Mutating a nanobody against an acyl carrier protein

The target is an acyl carrier protein from the PVC group: MTEEKLESRLKKMVVRRLFMKIDPDSIDAGKSLVDDYGVDSVSLLELVVGLEEEFGIKVEDQEFDVNNFRTIEALAEFVRSKQQPS

The starting binder is a nanobody, numbered sequentially along its chain: QVKLQESGGGLVQPGGSLRLSCASSVPISSFLYMGWYRQAPGKQRELVAGIFITDRLRYADSVKGRFTISRDDAKNTVFLQMNSLTTEDTAVYYCNARNIAGGRLFKYWGQGTQVTVSS

Folding the sequences together gives this model.
């Protein structure tokens, strides 16, 4: 999956799962979902569960850091890291 | 200490129903999310159904229309109603609760209850 396709898919997931009233393409992949788009703690958890469902991955307690889940870019990097076994 | 205790599992014939309960030692309103997960032998644990504190619901595609998650805050309990069971539903079912505090994810698991669907 290309980086552009993954980020686009993640933007759509965020808008859909959080019921946001914006165009997914308008999300800046580098801006903070918390600070710039108003995503709160329950919404972040909805995204964590969404990532697990949509990508078949597991997010462990020690892997979660709000700074690593703040942007579409960070979400994409996390998904890629879980889909590439070391 | 958070403690989750599942009950209601057992042996049931295909087409039958079971209702699972997950009792919490703390108010369930203190969690952002509670869910049911299952693990069959040799398989990874997978989501069955989840409920957020906002009352938003999640279901695995394989159980949509057959299973229903609900919660009763007064009883500190989350339920999973399982209808139209098939042998594919045989697994250990686990209750999960999640919270985010101080920028960290906290997950709590019950011990699991066995559901066996067999003729």
């Amino acid at each position: 999956m290309t980086e552009e396709k993954l980020e686009s898919r993640l933007k759509k997931m965020v808008v859909r799962r959080l019921f946001m009233k914006i165009d997914p393409d308008s999300i800046d992949a580098g801006k903070s979902l918390v600070d710039d788009y108003g995503v709160d703690s329950v919404s972040l958890l909805e995204l964590v569960v969404g990532l697990e469902e949509e990508f078949g991955i597991k997010v462990e307690d020690q892997e979660f850091d709000v700074n690593n889940f703040r942007t579409i870019e960070a979400l994409a990097e996390f998904v890629r890291s879980k889909q590439q076994p070391s | 200490q958070v403690k989750l205790q599942e009950s209601g599992g057992g042996l049931v014939q295909p087409g039958g129903s079971l209702r699972l309960s997950c009792a919490s030692s703390v108010p369930i309103s203190s969690f952002l999310y509670m869910g049911w997960y299952r693990q069959a032998p040799g398989k990874q644990r997978e989501l069955v159904a989840g409920i957020f504190i906002t009352d938003r619901l999640r279901y695995a595609d394989s159980v949509k229309g057959r299973f229903t998650i609900s919660r009763d805050d007064a009883k500190n309990t989350v339920f999973l109603q399982m209808n139209s069971l098939t042998t594919e539903d045989t697994a250990v079912y686990y209750c999960n609760a999640r919270n985010i505090a101080g920028g960290r994810l906290f997950k709590y698991w019950g011990q699991g209850t066995q559901v066996t669907v067999s003729s």

Every structure and binding outcome here is computed, and none has been measured.

What do aspartate in place of the binder's Phe52, lysine in place of Arg56 and tyrosine in place of Arg58 do to its affinity? They lower predicted affinity sharply. In the starting binder's CDR2 loop, Phe52 covers the target's Val42, Leu45, Glu46 and Val49, while Arg56 and Arg58 form salt bridges with target Glu46 and Glu53, respectively. The variant has no reliable pose, but trading a ring for a negative charge beside Glu46 plausibly hurts.

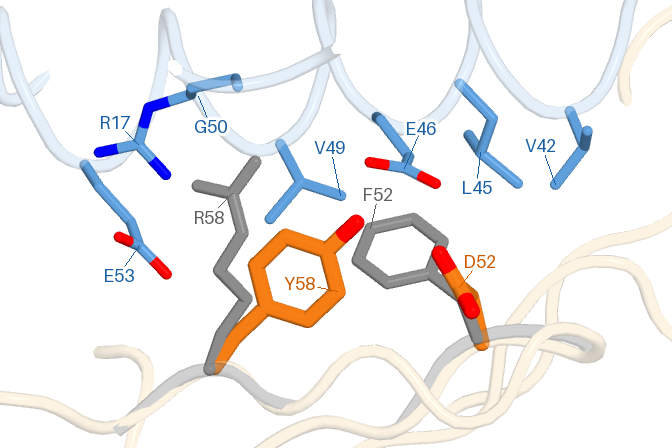
Aspartate 52 and tyrosine 58 are overlaid on the earlier pose near target Glu46 and Glu53, with old side chains gray, new ones orange and target residues blue. These views use one predicted model apiece and draw its polar contacts as dashes; some don't hold up in repeat predictions, and the text doesn't count them.

How do phenylalanine in place of the binder's Leu32 and aspartate in place of Gly103 rate as modifications? Very harmful to predicted binding, most likely. Leu32 in CDR1 rests against the target's Ser41, Val42 and Leu45, and Gly103 in CDR3 grazes target Phe64, Asp65 and Val66. A ring might crowd the leucine's spot, but without a dependable pose neither mutation can be singled out.

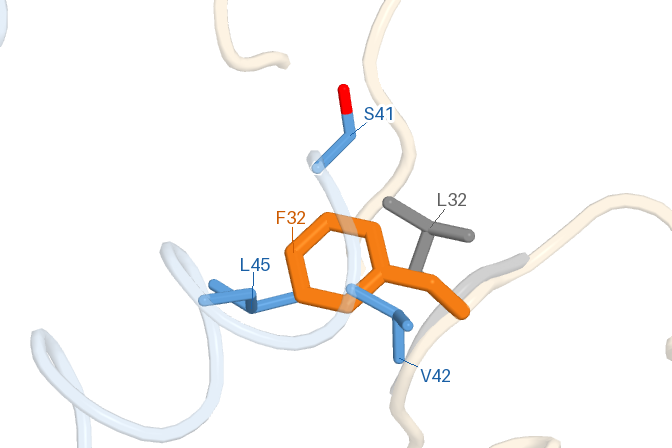
Phenylalanine in place of Leu32 is overlaid on the earlier pose beside target Ser41, Val42 and Leu45.

Are alanine in place of the binder's Thr54, histidine in place of Arg58 and tyrosine in place of Phe106 harmful or helpful to the complex? Very harmful, by prediction. Thr54 in CDR2 touches target Val42, Arg58 pairs with target Glu53, and Phe106 in CDR3 only brushes target Asp61. No convincing complex emerges, perhaps because alanine offers less surface and histidine is mostly uncharged.

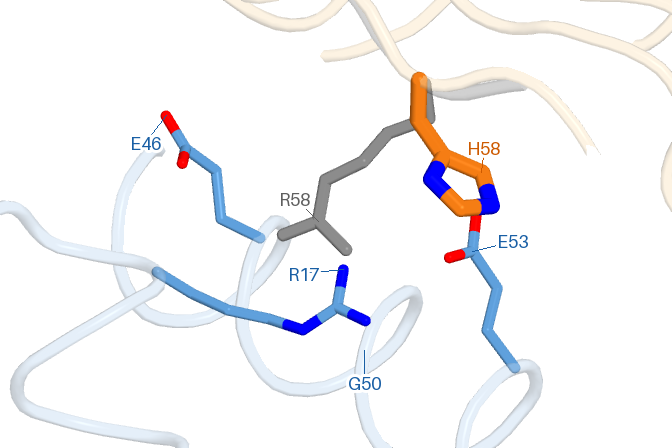
Histidine in place of Arg58 is overlaid on the earlier pose near target Arg17, Glu46 and Glu53.

Is a binder with lysine in place of Arg56, asparagine in place of Arg98 and histidine in place of Leu105 a weaker or stronger partner? Much weaker, it appears from the prediction. Besides altering Arg56's link to target Glu46, this removes two CDR3 side chains: Arg98, which bridges to target Glu52, and Leu105, which lies against target Asp61 and Phe64. The variant cannot be placed with confidence, and lost charge and lost hydrophobic contact could both contribute.

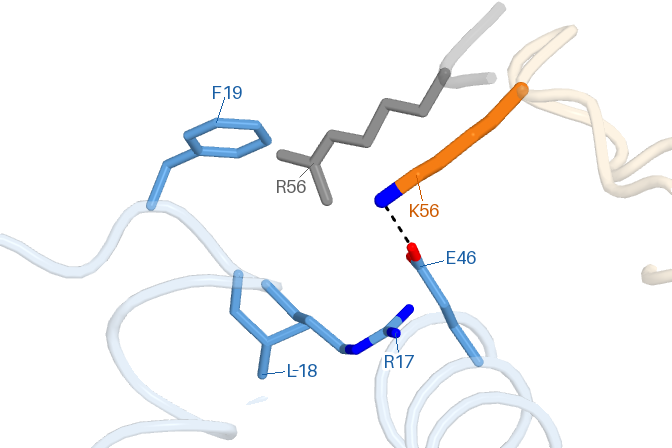
Lysine in place of Arg56 is shown with target Arg17, Phe19 and Glu46.

Which way does affinity move with tryptophan in place of the binder's Phe52, glycine in place of Thr54 and threonine in place of Arg104? Far downward, as modelled. Arg104 in CDR3 hardly reaches target Phe64, whereas Phe52 and Thr54 both meet target Val42. The new pose is uncertain, so it is only a guess that a bulkier ring and a looser loop spoil that fit.

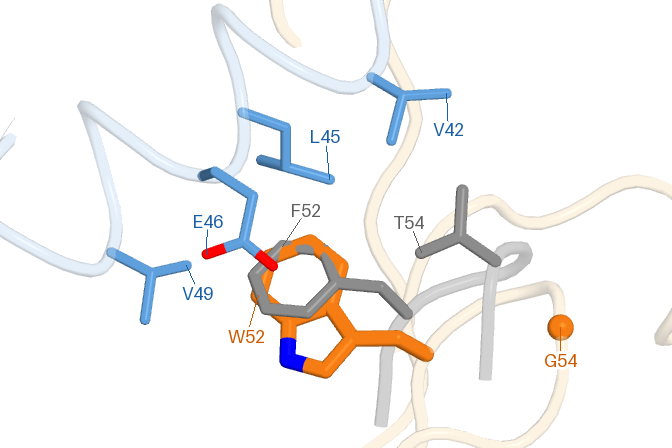
Tryptophan 52 and glycine 54 appear with target Val42, Leu45, Glu46 and Val49.

What do aspartate in place of the binder's Leu32, tyrosine in place of Phe52 and valine in place of Phe106 do to affinity? They cut computed affinity steeply, and the starting design remains the running best. No trustworthy pose shows the new contacts. One suspect is aspartate, since burying a charge where leucine meets the target's Val42 and Leu45 should be costly.

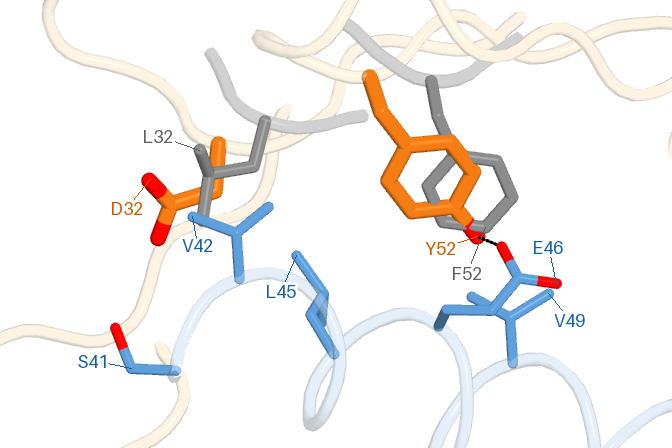
Tyrosine 52 and aspartate 32 are drawn with target Ser41, Val42, Leu45 and Glu46.

How do arginine in place of the binder's Tyr33, tyrosine in place of Phe52 and methionine in place of Arg98 rate? Beneficial to predicted binding, most likely, and all three enter the running best. Arg33 in CDR1 lies against target Leu45 and Val49, as the tyrosine did. Tyr52 gives up those residues but hydrogen bonds to target Glu46, something a phenylalanine side chain cannot do. Met98 loses the salt bridge to target Glu52 and covers Leu45 and Val49, while the binder's Lys107 takes over that bridge. This division of hydrophobic and charged work may suit the surface, though no mutation is isolated.

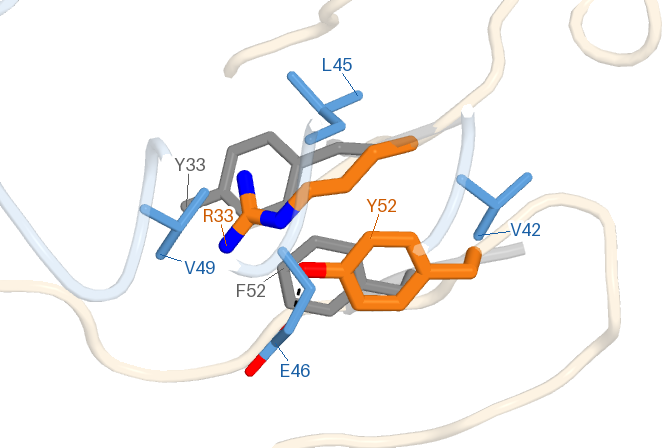
Tyrosine 52 and arginine 33 are shown with target Val42, Leu45, Glu46 and Val49.

Are leucine in place of the binder's Arg56 and phenylalanine in place of Leu105 harmful or helpful? Very harmful to the modelled complex. In the running best, Arg56 only skims target Phe19 and Ser43, and Leu105 sits against target Asp61 and Phe64. The variant has no credible pose, and the old contacts do not explain so large a loss.

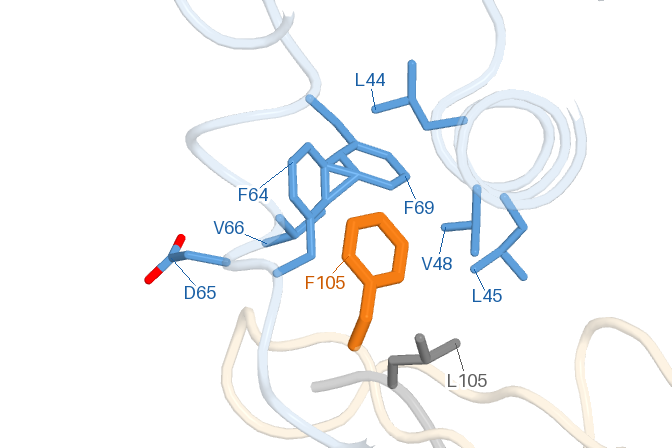
Phenylalanine in place of Leu105 appears with target Leu44, Leu45, Val48 and Phe64.

Is a binder with lysine in place of Arg58, tyrosine in place of Gly103 and isoleucine in place of Leu105 weaker or stronger? Far weaker, the prediction suggests. In the running best, Arg58 pairs with target Glu46, touches Phe19 and hydrogen bonds to the backbone of Arg17, while the binder's Gly103 bonds backbone to backbone with target Val66. No firm pose results. Lysine may not reproduce arginine's network, and the other mutations could distort CDR3.

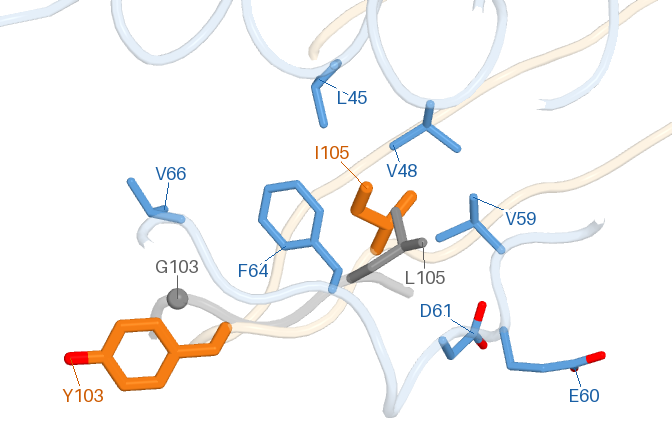
Isoleucine 105 and tyrosine 103 are drawn with target Asp61, Phe64 and Val66.

Which way does affinity move with isoleucine in place of the binder's Leu57, tyrosine in place of Ile100 and phenylalanine in place of Leu105? Steeply downward, by prediction. Position 57 in CDR2 makes no lasting contact either way. In CDR3, Tyr100 leaves target Leu45 and Phe64 for Ser41 and Val66, and the binder's Phe105 fills the vacated spot. Meanwhile Tyr52 loses target Val42, and Arg58 loses target Arg17 and Phe19, so the rearrangement may come at CDR2's expense.

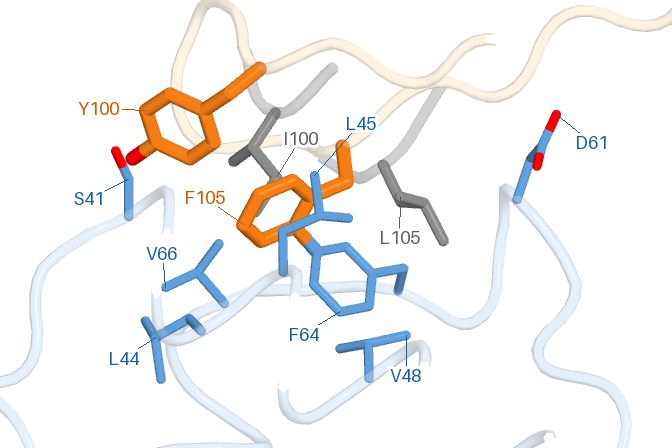
Phenylalanine 105 and tyrosine 100 appear with target Ser41, Leu45, Phe64 and Val66.

What do arginine in place of the binder's Tyr52 and serine in place of Arg58 do to affinity? They lower it in the prediction. The pose shifts, with Arg52 reaching target Asp40 and Ser43, and Ser58 keeping only target Phe19. Both positions let go of target Glu46. The binder's Arg33 and Tyr37 pick it up, apparently without making good the losses.

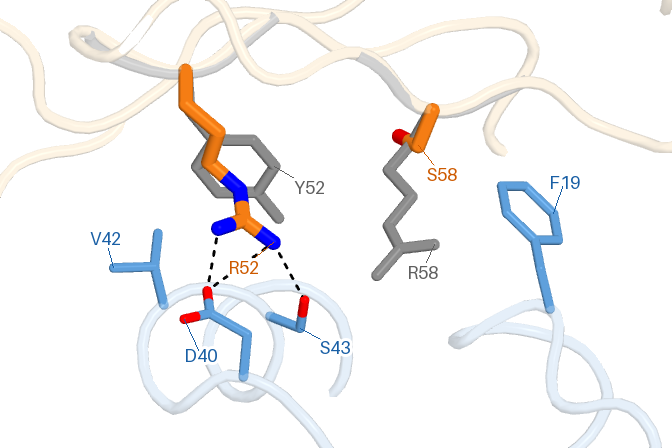
Arginine 52 and serine 58 are shown near target Phe19, Asp40 and Ser43, with the old binder overlaid on the new pose.

How do tyrosine in place of the binder's Ile100 and arginine in place of Lys107 rate? Very harmful to computed binding, most likely. Arg107 in CDR3 keeps the salt bridge to target Glu52 and adds one to Asp61. However, position 100 loses target Leu45, and the binder's Arg33 and Met98 both lose target Val49. Extra charge pairing seems a poor exchange for that hydrophobic cover.

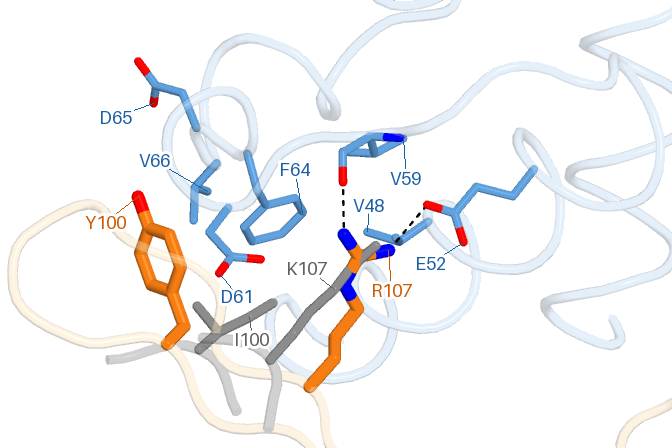
Arginine 107 and tyrosine 100 are drawn with target Glu52, Asp61, Phe64 and Val66.

Are leucine in place of the binder's Tyr52 and histidine in place of Arg104 harmful or helpful? Severely harmful, as predicted. Leucine cannot supply tyrosine's hydrogen bond to target Glu46, while Arg104 has only glancing contact with target Gln62 and Phe64. That makes position 52 the likelier cause, although there is no reliable pose to check.

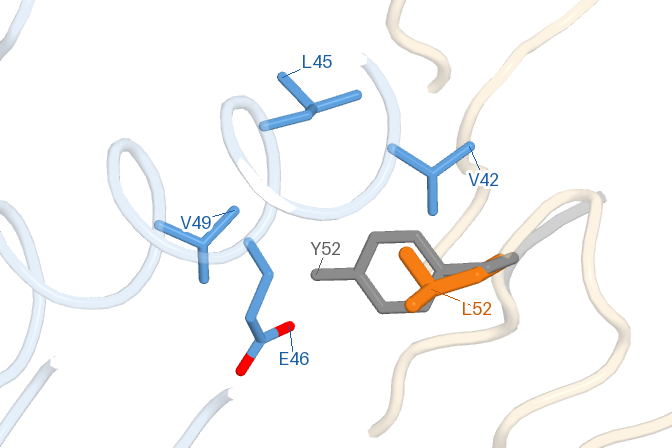
Leucine in place of Tyr52 is overlaid on the earlier pose near target Val42 and Glu46.

Is a binder with tyrosine in place of Ile100, phenylalanine in place of Leu105 and arginine in place of Lys107 weaker or stronger? Stronger, it appears from the prediction, and all three join the running best. Tyr100 moves to target Ser41 and Val66. Phe105 nestles among target Leu44, Leu45, Val48, Phe64 and Val66, and its backbone hydrogen bonds to that of Phe64. Arg107 holds target Glu52 and also leans on Phe64.

Only Phe105 separates this design from the round pairing Tyr100 with Arg107, so the ring helps in this setting, probably by filling the space Ile100 leaves. Yet earlier variants carrying Phe105 fare badly, which suggests that these residues depend on one another.

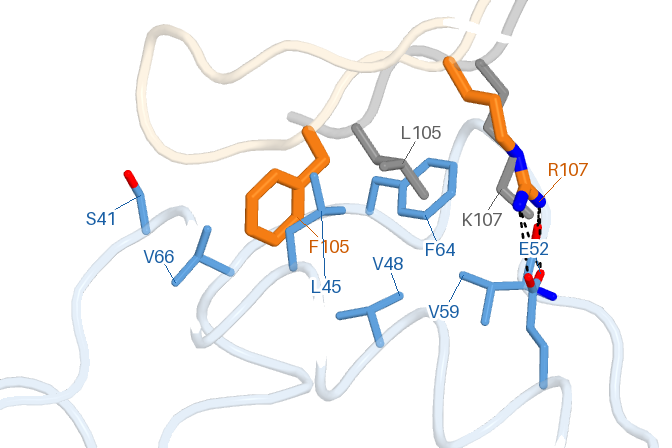
Phenylalanine 105 and arginine 107 appear with target Leu45, Val48, Glu52 and Phe64.

Which way does affinity move with phenylalanine in place of the binder's Tyr52, asparagine in place of Arg56 and leucine in place of Phe105? Far downward, as computed. Phe52 lacks the hydrogen bond to target Glu46, Leu105 no longer reaches target Leu44, Leu45 or Val66, and position 56 stays marginal. The pose shifts and Arg33 leaves target Leu45 and Val49, perhaps because anchors in both CDR2 and CDR3 weaken together.

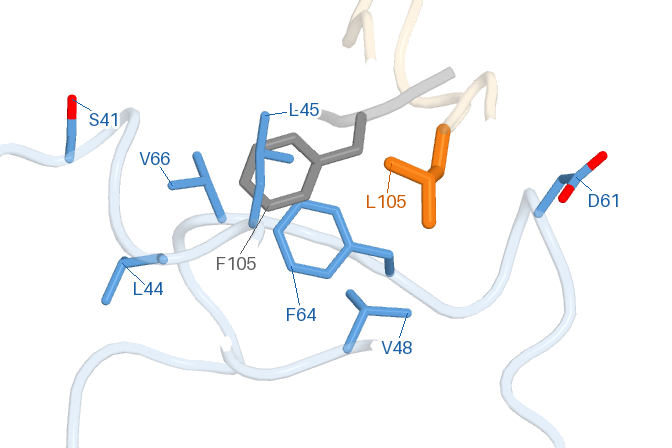
Leucine in place of Phe105 is shown with target Leu44, Leu45, Val48 and Phe64.

What do leucine in place of the binder's Arg56 and aspartate in place of Gly103 do to affinity? They raise predicted affinity, and both pass into the running best. Leu56 has no stable target contact, where arginine had only faint ones, and Asp103 keeps glycine's backbone bond to target Val66. Elsewhere Tyr52 gains target Leu45, and Arg107 loses a hydrogen bond to the backbone of target Val59. These small changes do not clearly explain the gain.

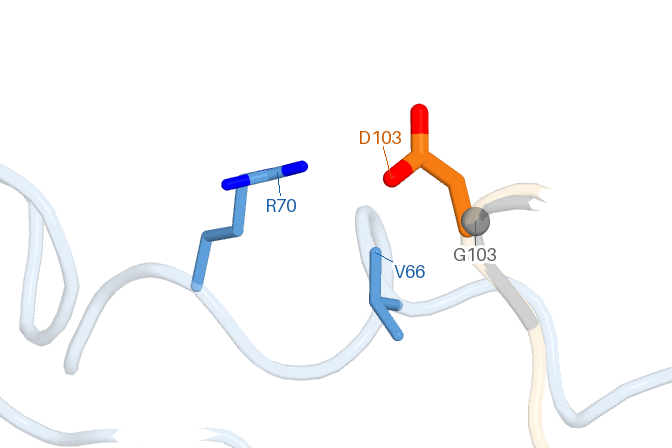
Aspartate in place of Gly103 is drawn with target Val66 and Arg70.

How do valine in place of the binder's Tyr100 and serine in place of Arg104 rate? Very harmful to modelled binding, most likely. In the running best, Tyr100 spans target Ser41 and Val66, and Arg104 touches target Phe64 and hydrogen bonds to the backbone of Asp61. The shorter replacements probably cannot reach as far, though their pose is unresolved.

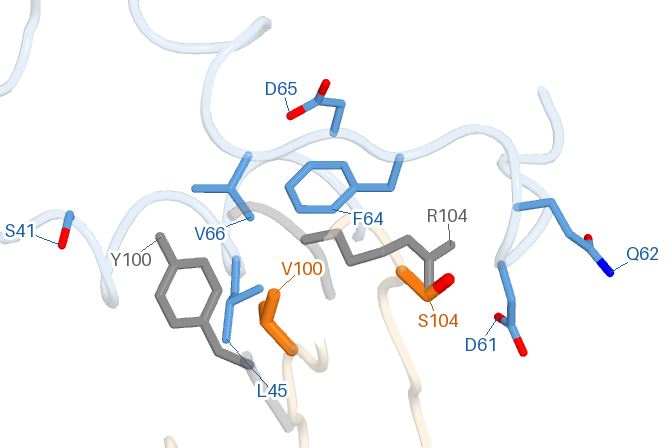
Valine 100 and serine 104 appear with target Ser41, Asp61, Phe64 and Val66.

Are asparagine in place of the binder's Thr54, isoleucine in place of Tyr100 and leucine in place of Phe105 harmful or helpful? Very harmful, by prediction. Asn54 scarcely reaches target Val42. Ile100 returns to target Leu44, Leu45 and Phe64, but Leu105 keeps only Phe64, without the backbone bond. The binder's Met98 and Arg104 also lose target Phe64, suggesting a looser fit across CDR3.

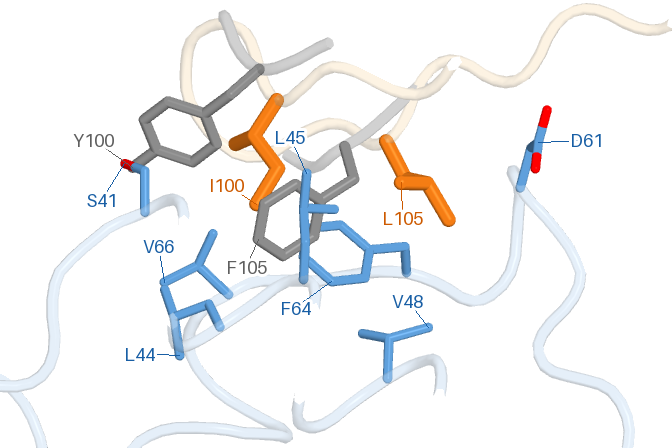
Leucine 105 and isoleucine 100 are shown with target Leu44, Leu45, Phe64 and Val66.

Is a binder with serine in place of Arg33, valine in place of Tyr100 and threonine in place of Arg107 weaker or stronger? Much weaker, the prediction suggests. Each mutation shortens a contacting side chain: Arg33 on target Leu45 and Val49, Tyr100 on target Ser41 and Val66, and Arg107 on target Glu52 and Phe64. No dependable pose remains, plausibly because both surface and a salt bridge are lost.

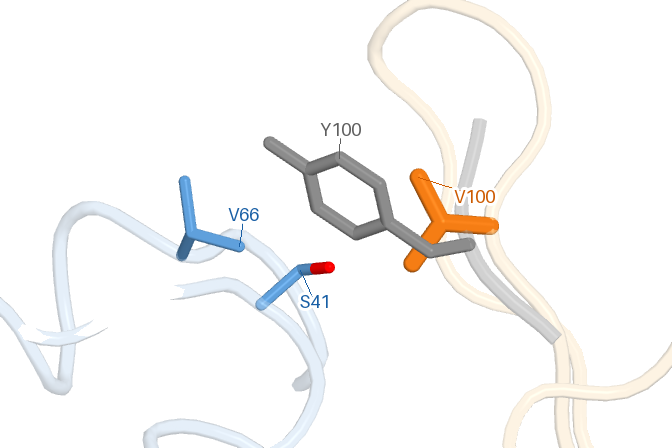
Valine in place of Tyr100 is overlaid on the earlier pose near target Ser41 and Val66.

The best design overall carries Arg33, Tyr52, Leu56, Met98, Tyr100, Asp103, Phe105 and Arg107. It has a confidently modelled interface and is predicted to bind far better than the start: QVKLQESGGGLVQPGGSLRLSCASSVPISSFLRMGWYRQAPGKQRELVAGIYITDLLRYADSVKGRFTISRDDAKNTVFLQMNSLTTEDTAVYYCNAMNYAGDRFFRYWGQGTQVTVSS

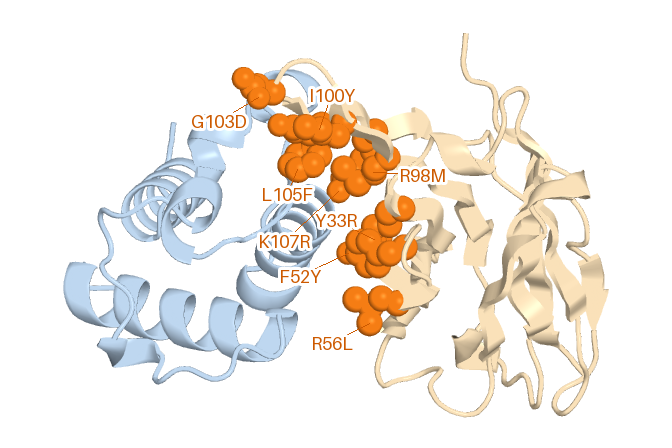
The final complex shows the target in pale blue and the binder in pale orange, with mutated side chains as orange spheres.

The predictions favor a binder that covers the target's hydrophobic patch, from Val42, Leu45 and Val49 across to Phe64 and Val66, while pairing with the glutamates beside it. In the binder's CDR3, they favor aromatic Tyr100 and Phe105 together with Arg107, which bridges to target Glu52. Flexible, nonpolar Met98, long Arg104 and a backbone hydrogen bond from position 103 complete that side. In CDR1, Leu32 and Arg33 lie over target Leu45. In CDR2, Thr54 meets target Val42, while Tyr52 offers a hydrogen bond and Arg58 a positive charge to target Glu46. Binder position 56 need not touch the target at all.

The predictions disfavor combinations that shorten these contacting side chains, uncover the patch or break CDR2's hold on target Glu46. They also favor judging mutations in context, since tyrosine 52, leucine 56, aspartate 103 and the trio at 100, 105 and 107 each turn up in a losing round before joining the best design.